Fitting a helical minibinder to a YtkA-like domain

A surface that mixes oily side chains, charges and exposed backbone poses a chemical problem: a binder must cover the nonpolar parts while compensating the polar groups for the water they lose. The site considered here, on a YtkA-like domain-containing protein from Bacillota, is such a surface, built from strands and neighbouring loops.

Target sequence: MVRKWILAGLFLMAASLFAGCGKQETAAVKPAKMVKVQLIVPKTADAGTNIPLKAVVTQGKEKVDDADEVKFEIWKENSDKNSSMLEAKHDQHGIYTAKTVIKEPGTYTVQVHVTARKMHVMPKTDLSVN

The starting design is a helical minibinder of 82 residues: SEEERERRREELRKHLRQNIQFIREQIELSQNNSPEAQQIKEELRQLIQEAEEFDQQEDNEYQDYNDMFDRLEKVMERFQAQ

Folding the sequences together gives this model.
Amino acid sequence: MVRKWILAGLFLMAASLFAGCGKQETAAVKPAKMVKVQLIVPKTADAGTNIPLKAVVTQGKEKVDDADEVKFEIWKENSDKNSSMLEAKHDQHGIYTAKTVIKEPGTYTVQVHVTARKMHVMPKTDLSVN
Amino acid sequence: SEEERERRREELRKHLRQNIQFIREQIELSQNNSPEAQQIKEELRQLIQEAEEFDQQEDNEYQDYNDMFDRLEKVMERFQAQ
């Protein structure tokens, strides 16, 4: 039995342990989920009253508290020439709000523009003002 | 005014390009290679090409932008549901 073989075997096992270190060489960047925005606007409102506007911004299960921009755009149906833009206030837990008053009866579109997590998402809904 | 419409159009173009770049990055990061995932990735690539051709047009209307954003979002949601 040659002592050289025993020492060489132990050295190889030690080298294997170094090579076998579970290097996660990649901080694997997973695909990001799409930001989702729930636009909450009353279906109807009376002219001249306060109208609450709300956007709930999420990404997967995360509430997005750090949107770069949240603005509500409002215009009368079949015209995008004379829209108004309202900057939203961050409340808490991914909730962004604004208030507006519409003096002229009609059908309006409310669209929220959200820029967050390198995305722009802009759902819209209708609002009837009596 | 025409100036306000052009400013709004440029803002929509900026946002469209931002979404195109985001989606392109997510396709590259995906490690799901199932046949279904590959089909949706190809659908996204084709829609991105259409969106880039749309972006080169000078007189796109607001509704055309809104339609393009909706189409991109819908396919992206299907992609992420895998």
């Amino acid at each position: 039995m040659v002592r050289k073989w025993i020492l060489a075997g132990l050295f190889l096992m030690a080298a294997s342990l170094f090579a076998g270190c579970g290097k996660q060489e990649t901080a694997a960047v997973k695909p990001a989920k799409m930001v989702k925005v729930q636009l909450i606007v009353p279906k109807t409102a009376d002219a001249g009253t306060n109208i609450p506007l709300k956007a709930v911004v999420t990404q997967g299960k995360e509430k997005v508290d750090d949107a770069d921009e949240v603005k509500f755009e409002i215009w009368k149906e079949n015209s995008d020439k004379n829209s108004s833009m309202l900057e939203a206030k961050h409340d808490q837990h991914g909730i962004y709000t604004a208030k507006t008053v519409i003096k002229e009866p009609g059908t309006y579109t409310v669209q929220v523009h959200v820029t967050a997590r390198k995305m722009h998402v802009m759902p819209k809904t209708d609002l009837s003002v009596n | 005014s025409e100036e306000e419409r052009e400013r709004r159009r440029e803002e929509l173009r900026k946002h469209l390009r931002q979404n195109i770049q985001f989606i392109r990055e997510q396709i590259e990061l995906s490690q799901n290679n199932s046949p279904e995932a590959q089909q949706i990735k190809e659908e996204l690539r084709q829609l991105i090409q259409e969106a880039e051709e749309f972006d080169q047009q000078e007189d796109n209307e607001y509704q055309d932008y809104n339609d393009m954003f909706d189409r991109l979002e819908k396919v992206m949601e299907r992609f992420q549901a895998q």

All structures and binding outcomes described here are computational estimates, and none has been measured.

On the binder's first helix, Arg8 pairs with target Glu73, His15 and Asn19 meet target His120, and Phe22, Gln26 and Leu29 lie along the target loop from Val29 to Met34. On its third helix, Tyr62 and Asn66 reach target Gln111, Phe69 rests on target His120 and Met122, and Met76 and Gln80 meet target Met34. Each variant is made from the best design so far, called the incumbent, and is compared with it.

H15D replaces a binder histidine that lies against target His120 and hydrogen-bonds to it. By the model's reckoning, the variant binds about as well as the incumbent, which stays. Aspartate preserves both interactions, suggesting that they do not require a ring.

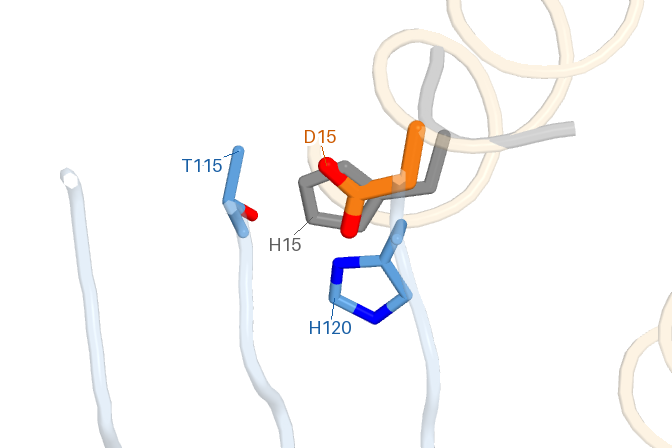
H15D beside target Thr115 and His120, with the old side chain gray, the new one orange and target residues blue. The close-ups each come from a single predicted structure, whose polar contacts are dashed; the description keeps to bonds found in a majority of the models.

N66D and F69I together alter the third helix, where Asn66 touches target Gln111 and Lys124 and Phe69 covers target His120 and Met122. The pair is predicted to impair binding severely and is dropped. Asp66 keeps the hydrogen bond to Gln111 and forms a salt bridge with Lys124, while Ile69 reaches only Met122. Uncovering His120 may be the cost, but this variant cannot separate the edits.

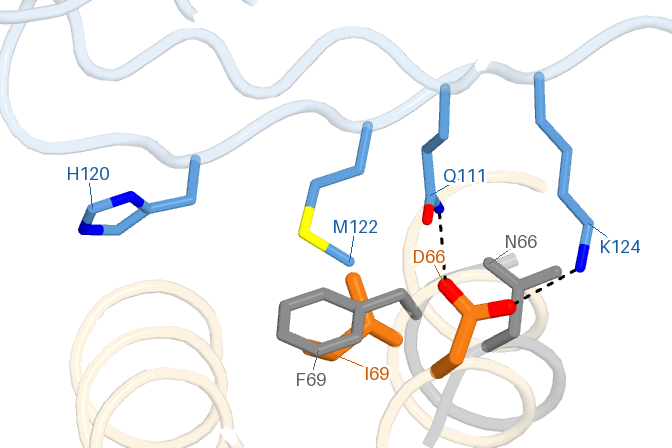
N66D and F69I with target Gln111, His120, Met122 and Lys124.

N19Q lengthens a binder asparagine that nestles against target His120 and hydrogen-bonds to its backbone. Modelled in complex with the target, the variant seems a much weaker binder. Glutamine keeps the bond but loses the packing, and binder Gln18 leaves target Lys118. The extra methylene plausibly spoils a close fit, and Asn19 stays.

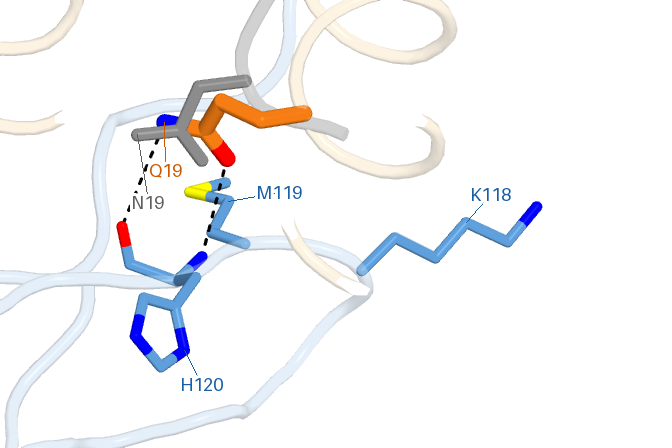
N19Q with target Lys118, Met119 and His120.

E73H changes the binder's own Glu73, which only grazes target Met34 and Val121 from the third helix. The model puts this variant level with the incumbent, so it is not adopted. Histidine settles against Met34, apparently without enough benefit to matter.

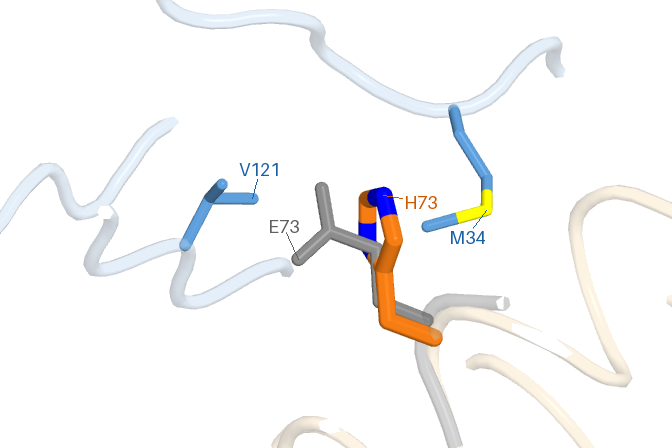
E73H with target Met34 and Val121.

E4L replaces a glutamate near the start of the first helix that has no lasting contact with the target. It is expected to make little or no difference to binding and is left behind. Leucine finds no steady partner either, which likely explains the result.

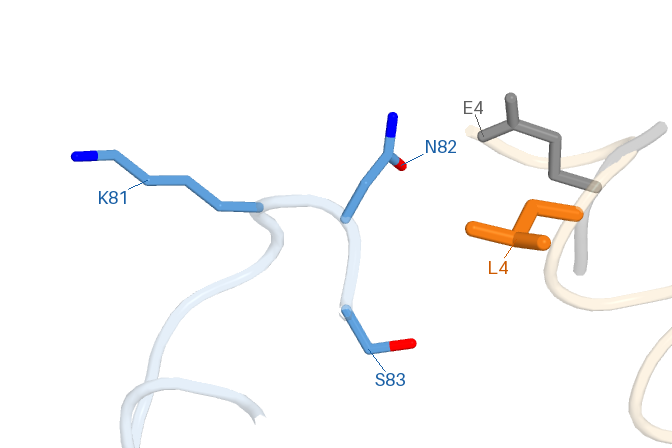
E4L with target Lys81, Asn82 and Ser83.

Q26V replaces a binder glutamine that lies on target Pro31 and Ala32 and hydrogen-bonds to the Ala32 backbone. In the modelled complex, the variant appears to bind far more strongly, and it becomes the incumbent. Valine touches only Pro31, while binder Gln31 gains contact with target Ala28 and binder Glu73 with target Met34. A compact nonpolar group may suit the proline ring, though the contacts do not fully explain so large a gain.

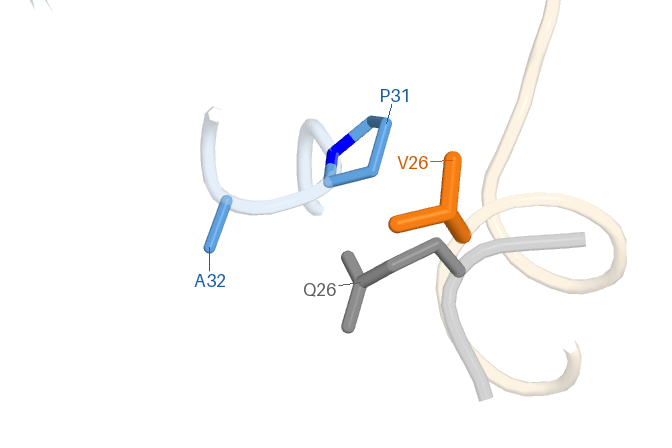
Q26V with target Pro31 and Ala32.

L29E and M76F change binder Leu29, which covers target Val29 and Pro31, and binder Met76, which meets target Met34. By the model's estimate, the variant is a far weaker binder, and it is discarded. Glu29 has no stable contact. Phe76 still touches Met34, but binder Phe22 no longer does. Either a charge facing nonpolar loop residues or a ring crowding Met34 could be responsible.

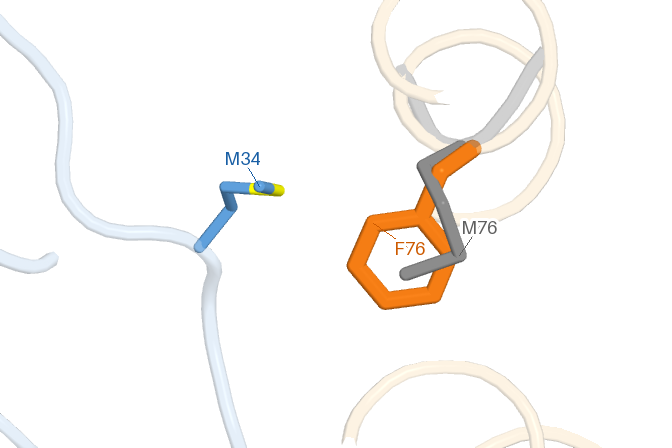
M76F with target Met34, the old binder laid onto the new pose.

L29R and N66H again replace the binder leucine facing that loop, along with the asparagine beside target Gln111 and Lys124. Together they are predicted to weaken binding greatly, and neither is kept. His66 retains both partners, whereas Arg29 merely brushes target Pro31. Both charged replacements for Leu29 thus lose loop contact, which suggests a need for a nonpolar residue, although neither is tested alone.

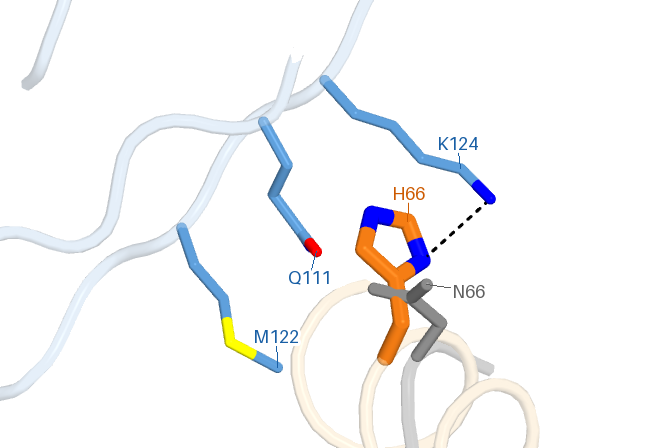
N66H with target Gln111, Met122 and Lys124.

Q80D shortens a binder glutamine that hydrogen-bonds to the backbone of target Ala32 and Met34 and leans on Lys33 between them. As modelled, the variant seems no different as a binder, and Gln80 stays. Asp80 keeps the Met34 bond, and a new backbone hydrogen bond with Lys33 may offset the one lost at Ala32.

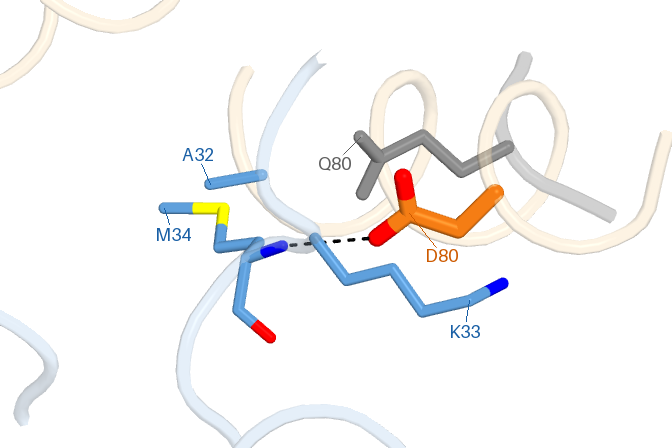
Q80D with target Ala32, Lys33 and Met34.

R8Q removes the binder arginine that forms a salt bridge with target Glu73 and, in this incumbent, a hydrogen bond with target Ser83. The model reckons the variant a much weaker binder, so Arg8 is retained. The variant cannot be placed reliably on the target, leaving its contacts unknown. Loss of the charge pair is a likely cause, since glutamine is both neutral and shorter.

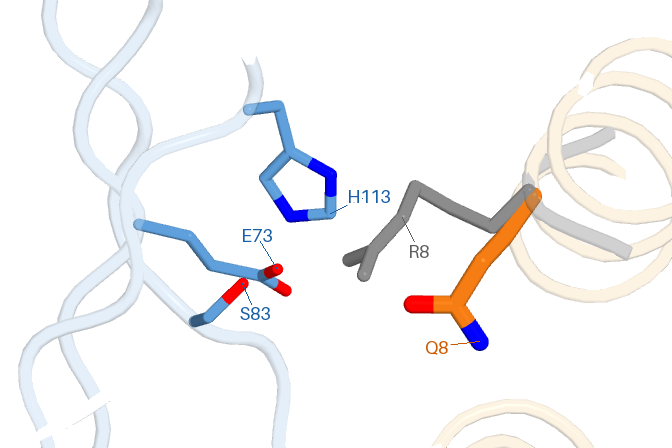
R8Q laid onto the earlier design's pose, with target Glu73, Ser83 and His113.

V26Q and Q80N undo the valine on target Pro31 and shorten the glutamine that holds the loop backbone. The combination is expected to leave binding about the same, and the incumbent keeps Val26 and Gln80. Gln26 regains its bond to target Ala32, and Asn80 makes the same contacts as its predecessor. Given the earlier predicted gain from Q26V, the contacts do not explain the tie; the two positions may influence each other.

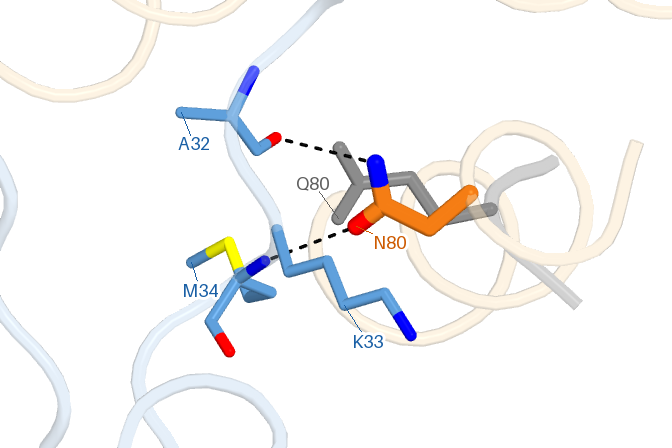
Q80N with target Ala32, Lys33 and Met34.

N66D now appears alone, replacing the binder asparagine beside target Gln111 and Lys124. Modelled with the target, it seems to bind much as the incumbent does and is not taken up. Aspartate keeps the Gln111 bond and adds a salt bridge to Lys124, which may only repay the cost of dehydrating the charges. This points toward F69I as the liability in the earlier pair, although the incumbent has since changed.

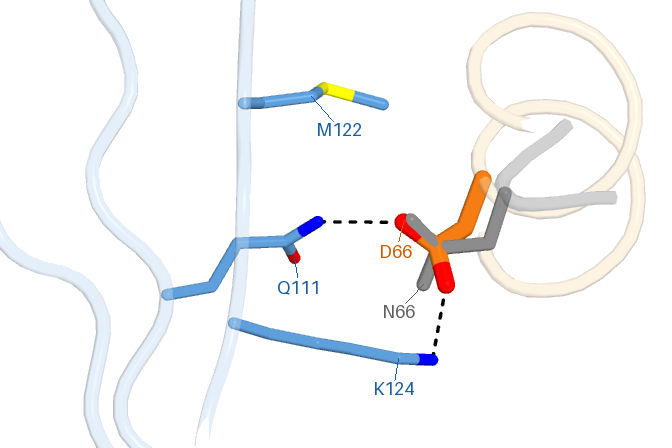
N66D with target Gln111, Met122 and Lys124.

E77D shortens a third-helix glutamate that rests against target Met34. By the model's account, the variant is as good a binder as the incumbent, which remains in place. Aspartate exchanges the Met34 contact for a salt bridge with target Lys36, apparently an even trade.

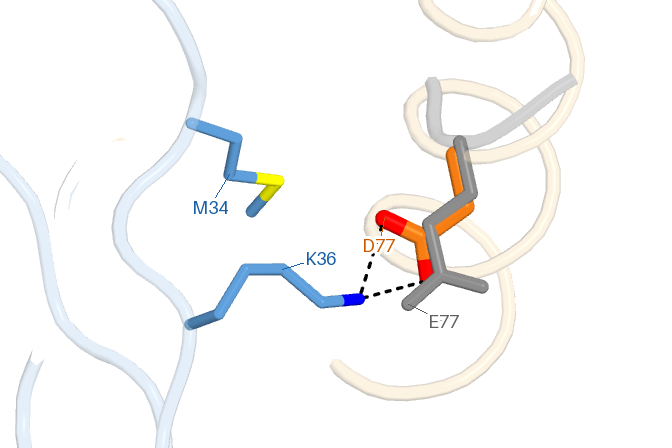
E77D with target Met34 and Lys36.

E73L replaces binder Glu73, which in this incumbent lies against target Met34. The edit is predicted to improve binding, and it joins Val26 in a new incumbent. Leucine contacts both Met34 and Val121 of the target. Its branched hydrocarbon likely suits this nonpolar patch better than a carboxylate or the polar histidine ring tried earlier.

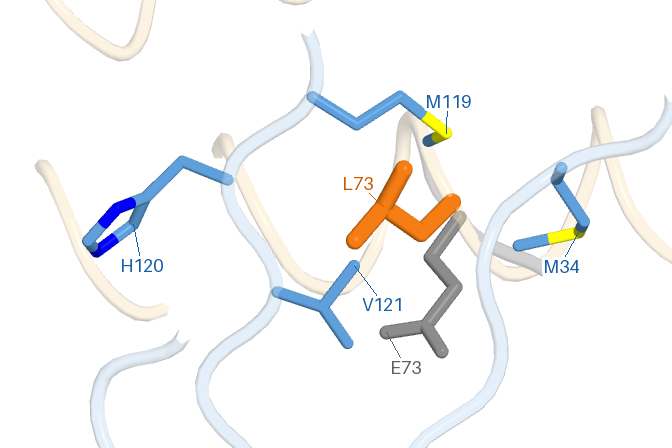
E73L with target Met34, Met119, His120 and Val121.

Q80N, by itself, shortens the binder glutamine bonded to the backbone of target Ala32 and Met34. The modelled variant is seemingly a far weaker binder and is rejected. Asn80 scarcely reaches the loop, and binder Phe22 loses contact with Met34. Because asparagine made those bonds in a design carrying Gln26 and Glu73, its reach appears adequate in some settings and too short in others.

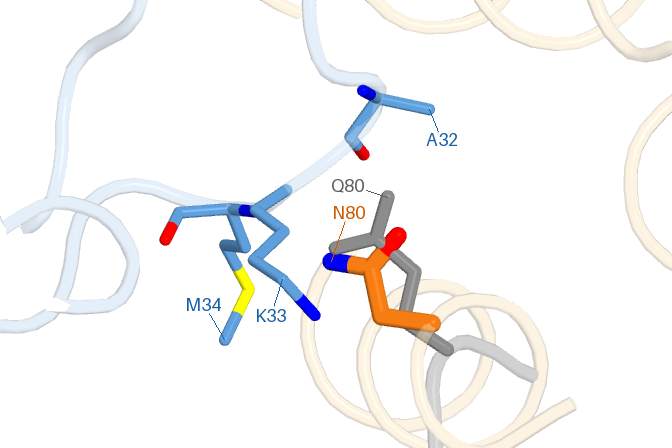
Q80N alongside target Ala32, Lys33 and Met34.

F69Y adds a hydroxyl to the binder ring that covers target His120 and Met122. The model judges the variant a weaker binder than the incumbent, and Phe69 stays. Like isoleucine before it, tyrosine keeps Met122 but loses His120, suggesting that the plain phenyl ring fits best across the two.

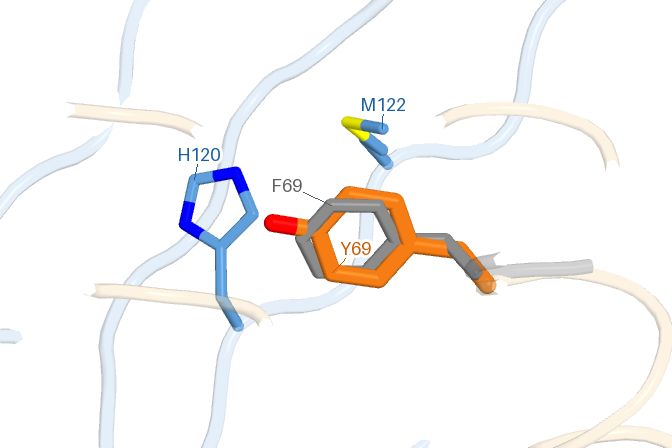
F69Y with target His120 and Met122.

N19G removes the binder side chain that hydrogen-bonds to the backbone of target His120. It is expected to impair binding greatly and is dropped. No dependable bound arrangement emerges, so there are no new contacts to inspect. Glycine cannot supply the side-chain bond, and its flexibility may also destabilize the helix.

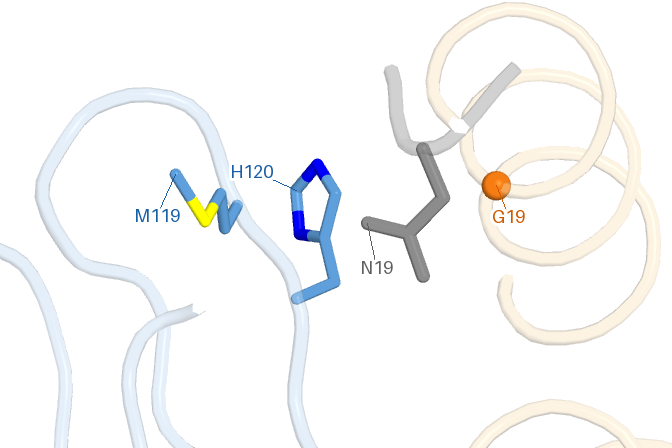
N19G with target Met119 and His120.

N66R and M76L replace binder Asn66, now holding only target Gln111, and binder Met76, now just skimming target Met34. Modelled in the complex, the variant seems a stronger binder and becomes the incumbent. Arg66 keeps the Gln111 bond, forms salt bridges with target Glu73 and Asp80, and lies against target Trp75, Met122 and Lys124. Leu76 sits against Met34, and binder Glu61 gains a salt bridge to target Lys81. Better charge pairing and closer nonpolar packing may both contribute, but neither edit can be credited alone.

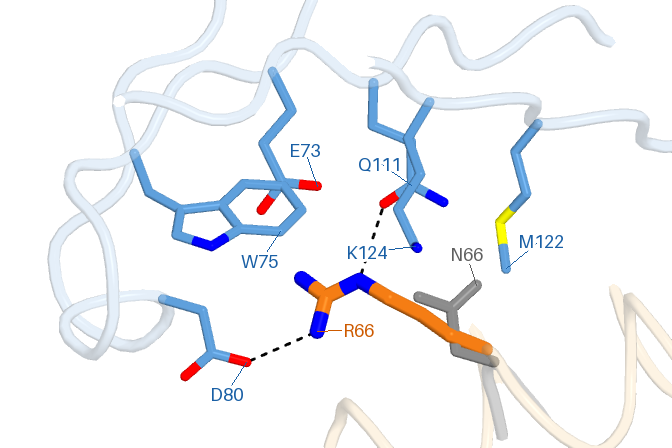
N66R with target Glu73, Trp75, Asp80, Gln111, Met122 and Lys124.

The best design overall carries Q26V, N66R, E73L and M76L. Its interface is modelled with confidence, and it is predicted to bind far better than the starting design.

Final sequence: SEEERERRREELRKHLRQNIQFIREVIELSQNNSPEAQQIKEELRQLIQEAEEFDQQEDNEYQDYRDMFDRLLKVLERFQAQ

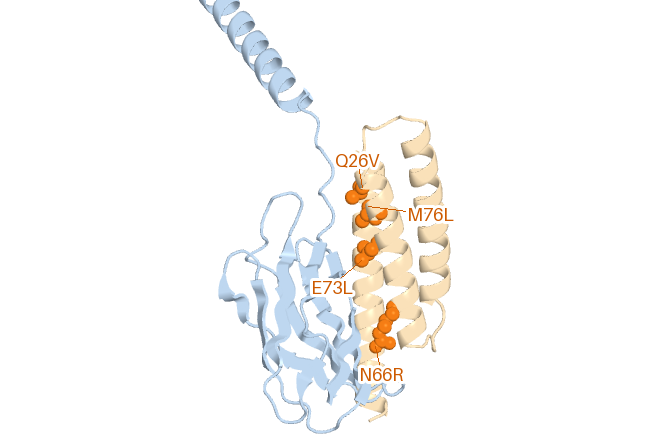
The whole final complex, with the target pale blue, the binder pale orange and the side chains that differ from the start as orange spheres.

The predictions favor a binder that combines polar groups of suitable length with nonpolar cover. The main polar anchors are Arg8 for target Glu73, Asn19 for the backbone of target His120, and Gln80 for the backbone of target Ala32 and Met34. The favored nonpolar residues are Phe69 across target His120 and Met122, Leu73 on target Met34 and Val121, and probably Leu29 on target Val29 and Pro31. Val26 is also favored beside that proline, though its advantage seems to depend on context. Arg66, reaching the target's acidic residues, and Leu76, on target Met34, are supported as a pair.

Binder positions 4, 15 and 77 tolerate the replacements tried, and an added salt bridge does not by itself ensure a predicted gain. The predictions argue against neutralizing Arg8, lengthening or removing the Asn19 side chain, adding a hydroxyl to Phe69 and, less certainly, putting isoleucine at position 69 or a charge at position 29. Shortening Gln80 appears safe only where the replacement still reaches the target's loop backbone.